# Substitutions at the interface between a nanobody and an acyl dehydratase

The target is an acyl dehydratase from Gammaproteobacteria: MKTVKISIDDIFIGMEVSSKRVITESDINDFAKLSGDTNPIHLDENYAKNSRYRKKIAHGLLSASFFSALFGTKLPGTGCVYTSQSLKFKRPIYVGDEVNTYIKVKSIDKKTNKIIFITQCIVNSKIAIDGEAEILIP

The starting binder is a nanobody (VHH): QVQLQESGGGLVQPGGSLRLSCAASGSISDDYYMGWYRQPPGKQREWVATIGKKDKLFYADSVKGRFAISRDNAKNTVYLQMNDLKPEDTAVYYCNAQNDKSDSWGQGTQVTVSS

Here is the predicted structure of the unmutated complex.
């Protein structure tokens, strides 16, 4: 398996990476099984139809997990430690939506080897998930 | 404190090319990451390309293979060669100089890609 590891000396403010992923019903079912989050808003079509969302929605944390993939595989890559994450779930994400996931360096503290990232999931050109993460490069 | 002045923006057709220049008022050699950022209409500013220490080159995925960043230390100037331009490259392009102690921005230059 090819690994990426970026030195803190090569990281700069505004540096970003991204990914795109279409959310499938299988993804939602797998996440419900793995997490135990079987809330019918995610799994039951009749329940969701009568909700404010009108359709089943993906777990917010399923989509937020895509940040972790970017940290661990692209920026900084192998060896980083994901120490904190704030999240605001601004818009629902539905089956078939293409989630554009971004992480962007906001600040770097070379005394502590900690980096603050802006983390966003964007669907249909609107922010669906917004937040910040702290990453340590030991 | 480094002061930055961009130039070279304009109107271009899809598939065309532009070269942006960023003139700096002080030394921009070894100590700085020099970069280009852009703000598309109605969107947040996004990173485009950076030339860092030891002239390491970094590019956003959306511009790899189409854009090339370079610098001329004798002229204190950084360039962004933009080829195969697409409508989604339309934005105000900003030059940035940063190191551990400072973060300087230019005023921006407009690039518009349309037929």
């Amino acid at each position: 398996m090819k690994t990426v590891k970026i030195s803190i000396d090569d990281i700069f403010i505004g540096m970003e990476v991204s990914s795109k992923r279409v959310i499938t019903e299988s993804d939602i079912n797998d996440f419900a099984k793995l997490s135990g989050d079987t809330n019918p808003i995610h799994l039951d079509e009749n329940y969701a139809k009568n909700s404010r969302y009108r359709k089943k929605i993906a777990h917010g944390l399923l989509s937020a997990s895509f940040f972790s993939a970017l940290f661990g595989t692209k920026l900084p890559g192998t060896g980083c430690v994901y120490t904190s994450q704030s999240l605001k779930f601004k818009r629902p994400i539905y089956v078939g939506d293409e989630v554009n996931t971004y992480i962007k360096v906001k600040s770097i503290d070379k005394k502590t080897n900690k980096i603050i990232f802006i983390t966003q999931c964007i669907v249909n050109s609107k922010i669906a998930i917004d937040g910040e993460a702290e990453i340590l490069i030991p | 404190q480094v002061q930055l002045q961009e130039s070279g923006g304009g109107l271009v057709q899809p598939g065309g090319s532009l070269r942006l220049s960023c003139a700096a008022s002080g030394s921009i050699s070894d100590d700085y990451y020099m970069g280009w950022y852009r703000q598309p209409p109605g969107k947040q500013r996004e990173w485009v390309a950076t030339i860092g220490k030891k002239d390491k080159l970094f590019y956003a995925d959306s511009v790899k293979g189409r854009f090339a960043i370079s610098r001329d230390n004798a002229k204190n100037t950084v360039y962004l060669q933009m080829n195969d331009l697409k409508p989604e490259d339309t934005a105000v392009y900003y030059c940035n100089a940063q190191n551990d102690k400072s973060d300087s921005w230019g005023q921006g230059t407009q690039v518009t890609v349309s037929s």

The site comprises a target loop from Asp9 to Ile13, the strand that follows through Gly14, Met15 and Glu16, and Lys110 on another loop. In the starting model, binder residues Tyr33 (CDR1), Trp47 (framework), Thr50 and Phe58 (both CDR2) gather around target Phe12. Binder Tyr37 (framework) and Gln98 (CDR3) hydrogen-bond to the backbone of target Ile13.

All structures here are models, and every statement about binding rests on computed interface scores rather than on experiment. Numbering is sequential along each chain and follows no antibody scheme. Each round makes substitutions in the baseline, the best binder so far.

## CDR1 and CDR2 around target Phe12

Round 1 combines Y33R, T50V and D100R, and is predicted to destabilize the complex. In the baseline, Tyr33 hydrogen-bonds to the backbone of target Asp9 and joins Thr50 against target Phe12, while Asp100 in CDR3 forms a salt bridge with target Lys110. The variant cannot be placed reliably, so its contacts are unknown. Arg100 may repel the lysine, but its effect cannot be separated from the others.

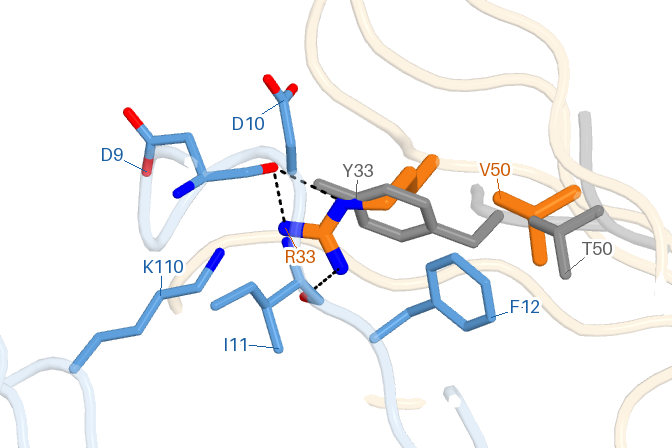
Y33R and T50V are shown near target Asp9, Phe12 and Lys110, with old side chains gray, new ones orange and target residues blue. Throughout, dashed lines are the polar contacts of just the one model drawn; only those that persist from model to model count as bonds in the text.

Round 2 introduces Y33N, K53E and F58H, and the result is inferior by the score. Lys53 in CDR2 lies near target Lys110, so glutamate could relieve a repulsion. Any such benefit is presumably outweighed by removing the ring at 33 and replacing Phe58, which rests on target Asp10, Phe12 and Met15. No dependable binding mode emerges to check this.

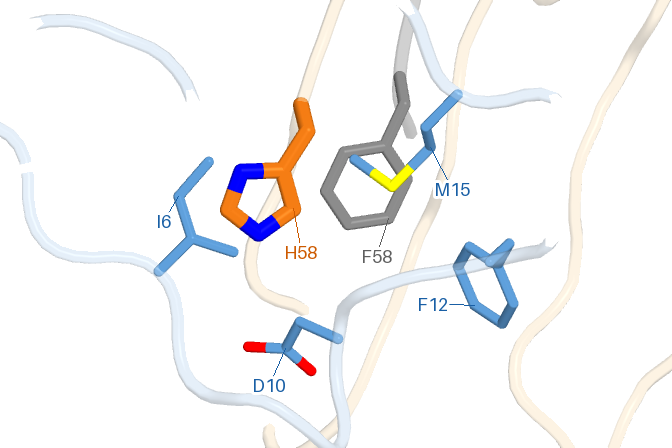
F58H is shown with target Ile6, Asp10, Phe12 and Met15.

In round 3, F58S alone is expected to reduce affinity. The variant's position is uncertain, but a small, polar serine probably cannot cover target Asp10, Phe12 and Met15 as the phenyl ring does. The starting design remains the baseline.

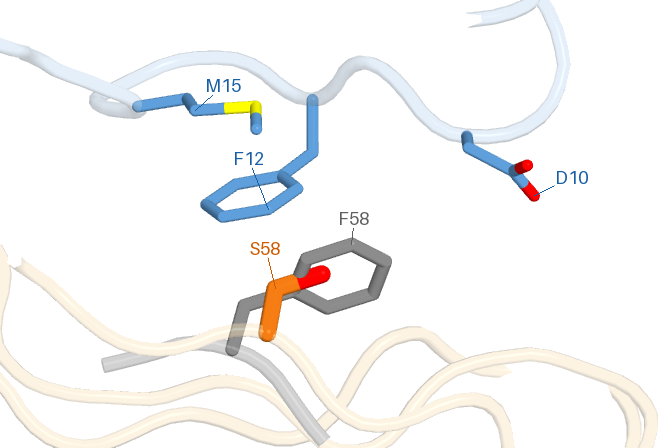
F58S is shown beside target Asp10, Phe12 and Met15.

## The periphery, CDR3 and the salt bridges

Round 4 pairs I28V in CDR1 with S102E in CDR3, and is superior by the score. One substitution shortens an aliphatic side chain and the other adds a negative charge. Neither position touches the target consistently before or after, so the contacts leave the gain unexplained. Both enter the baseline.

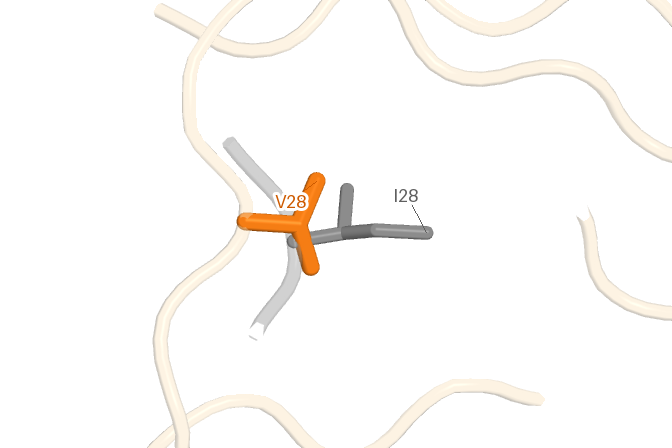
I28V is shown with no target residue near enough to draw.

F58G, Q98E and D100Q, made together in round 5, are predicted to destabilize the complex severely. Glycine removes the ring that covers target Phe12 and Met15, and Gln100 lacks the charge that pairs with target Lys110. Glu98 also loses the amide donor with which Gln98 may bond to the backbone of target Ile13. Any of these could matter, and the model offers no trustworthy new contacts.

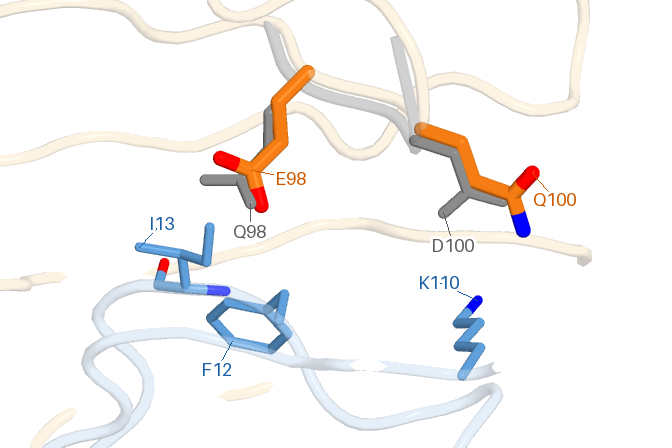
D100Q and Q98E are overlaid on the earlier design's pose, with target Phe12, Ile13 and Lys110.

Round 6 makes Y33L, K56Y and F58I, which are expected to reduce affinity greatly. Lys56 in CDR2 lies against target Asp10 and forms a salt bridge that tyrosine cannot reproduce. Leucine and isoleucine are hydrophobic, but may fit target Phe12 less well than the flat rings they replace. With no reliable placement, these explanations remain inferences.

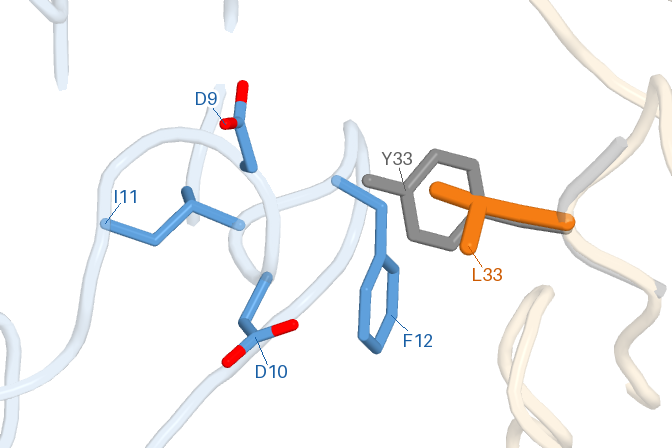
Y33L is overlaid on the earlier design's pose, beside target Asp9 to Phe12.

The round 7 variant, carrying T50R, F58L and D100E, is far inferior by the score. Its binding mode is unresolved. Glu100 keeps the charge needed to pair with target Lys110, though with a longer reach. Suspicion therefore falls more on positions 50 and 58, where two neighbours of target Phe12 change shape at once.

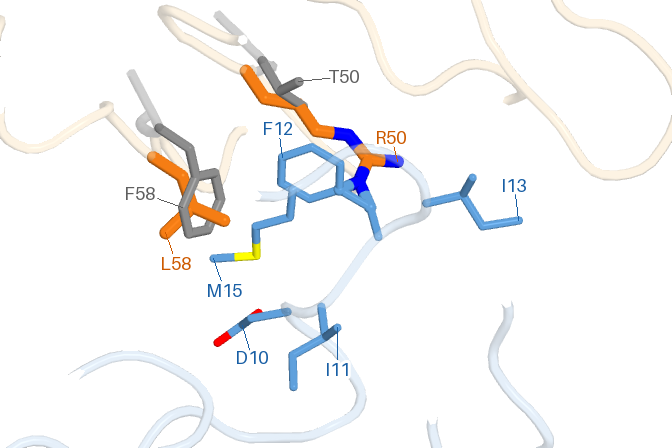
F58L and T50R are shown with target Asp10 to Ile13 and Met15.

In round 8, D103N in CDR3 is expected to enhance affinity, and it is carried forward. Asp103 has no persistent target contact, and Asn103 only grazes target Ile13. A neutral amide may be easier than a carboxylate to accommodate near that hydrophobic side chain, although so faint a contact explains little.

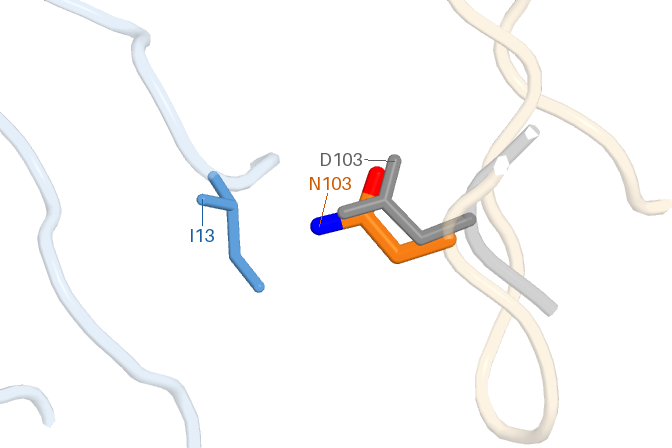
D103N is shown next to target Ile13.

## CDR2 and CDR3 along target Asp10 to Ile13

Round 9 brings Y33K, T50S and F58S, with a large predicted destabilization of the complex. All three original side chains touch target Phe12, and the variant finds no convincing placement. Losing two rings and the threonine methyl group probably strips away much of the nonpolar surface around that residue.

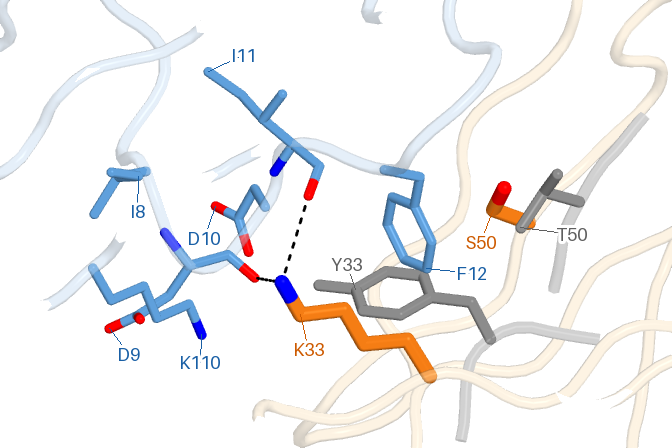
Y33K and T50S are shown with target Ile8 to Phe12 and Lys110.

Round 10 tests K56H with D100V, and is expected to reduce affinity sharply. Lys56 and Asp100 form the salt bridges to target Asp10 and Lys110, respectively, whereas histidine is mostly neutral and valine is nonpolar. The modelled pose becomes unreliable even with the aromatic residues intact, suggesting that at least one of these charge pairs matters.

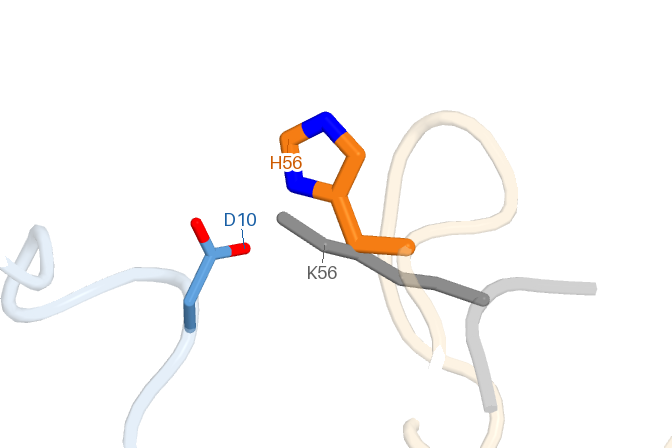
K56H is shown beside target Asp10.

T50R, alone in round 11, is far inferior by the score. Thr50 fits against target Phe12, where a long, charged arginine would plausibly crowd the neighbouring rings and be costly to bury. No credible pose confirms this, but the substitution could by itself account for a loss like that of round 7.

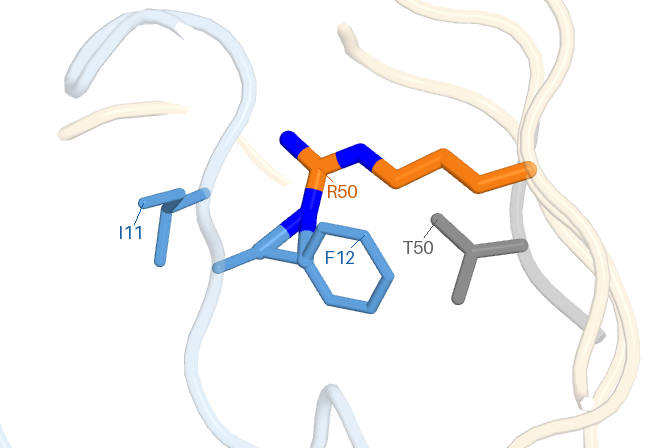
T50R is shown with target Ile11 and Phe12.

Round 12 makes Q98Y, which is predicted to destabilize the complex. Gln98 both leans on target Ile13 and hydrogen-bonds to its backbone. Tyr98 keeps the packing and reaches target Phe12 as well, but loses the hydrogen bond. The added surface apparently does not repay that loss, and the round 8 design remains the baseline.

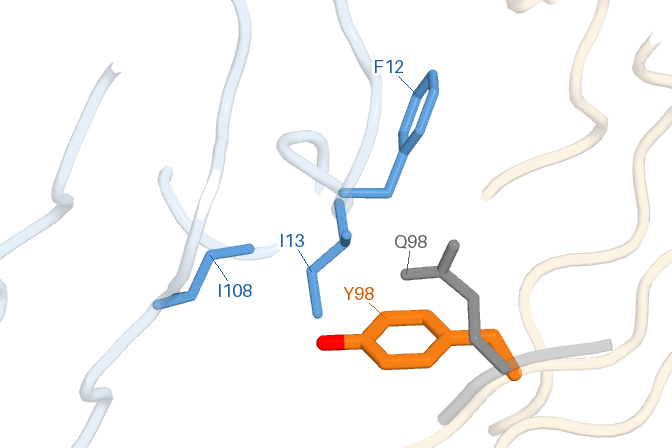
Q98Y is shown among target Phe12, Ile13 and Ile108.

## CDR1 against target Asp9 to Phe12

Round 13 combines V28I, Y33F and M34V in CDR1, and is expected to enhance affinity greatly. Phe33 gives up the tyrosine's hydrogen bond to the backbone of target Asp9, and its packing extends from target Phe12 to Asp10 and Ile11. Without the hydroxyl, the ring may settle more closely along the loop. Positions 28 and 34 make no lasting target contact in either form, yet could shape CDR1, so Phe33 cannot take sole credit. All three substitutions enter the baseline, restoring the original Ile28.

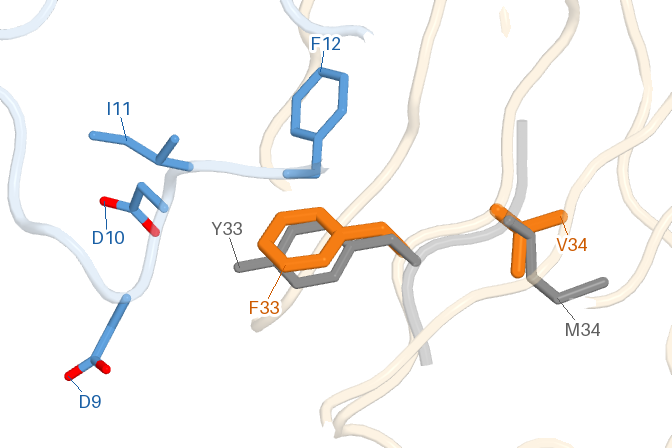
Y33F and M34V are shown with target Asp9, Asp10, Ile11 and Phe12.

In round 14, F33H is roughly equivalent by the score, and the baseline keeps Phe33. His33 loses the contact with target Ile11, retains those with Asp10 and Phe12, and regains the hydrogen bond to the Asp9 backbone. The polar interaction seems to offset the lost packing, suggesting that either flat ring suits this position.

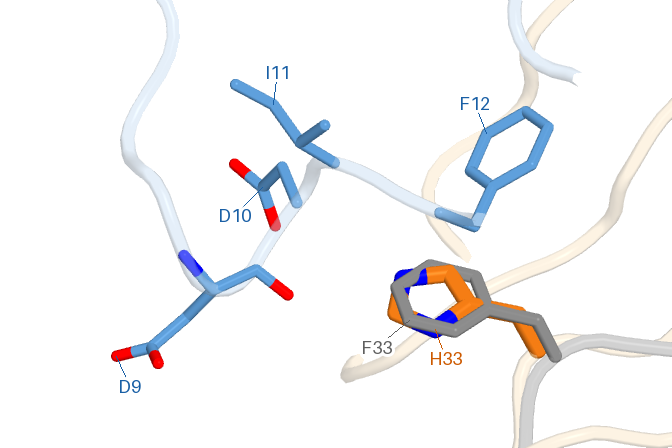
F33H is shown against target Asp9 to Phe12.

Round 15 joins F33S to F58I, and is predicted to destabilize the complex strongly. Both baseline rings contact target Asp10 and Phe12, and without them the binder has no well-defined position. This fits a preference for aromatic side chains, though the two effects are not separated.

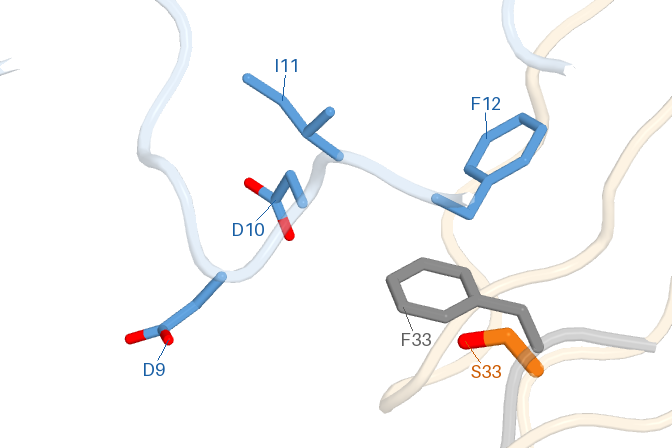
F33S is overlaid on the earlier design's pose, with target Asp9 to Phe12.

## The interface as a whole

The best design overall comes from round 13: QVQLQESGGGLVQPGGSLRLSCAASGSISDDYFVGWYRQPPGKQREWVATIGKKDKLFYADSVKGRFAISRDNAKNTVYLQMNDLKPEDTAVYYCNAQNDKENSWGQGTQVTVSS

It differs from the start by Y33F, M34V, S102E and D103N. It is far superior by the score, and its interface is modelled with confidence.

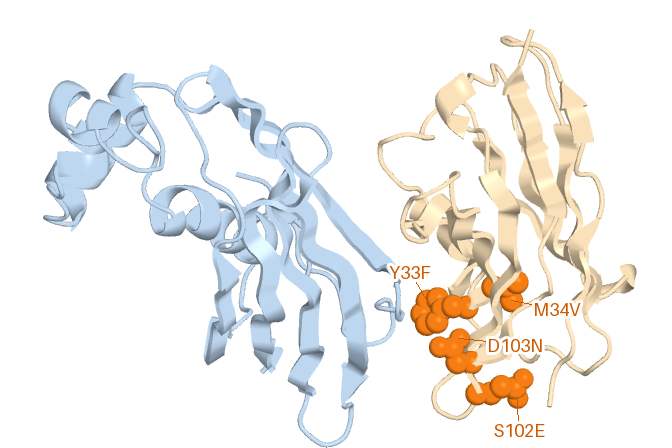
The whole final complex is shown with the target pale blue, the binder pale orange and side chains that differ from the start as orange spheres.

The predictions favor a binder that surrounds target Phe12 with aromatic rings and a compact residue: phenylalanine or histidine at 33, phenylalanine at 58 and threonine at 50. Framework Trp47 adds packing on target Phe12 and Glu16, and binder Tyr37 bonds to the backbone of target Ile13, although neither binder position is varied here.

Around this centre, the predictions favor Gln98 for its own hydrogen bond to that backbone, and neutral asparagine over aspartate at 103. They also support Lys56 opposite target Asp10 and Asp100 opposite target Lys110, on the evidence of combined substitutions only. The changes to avoid are arginine at 50, serine at 58, tyrosine at 98, and combinations that strip the rings from 33 and 58 or remove both salt bridges.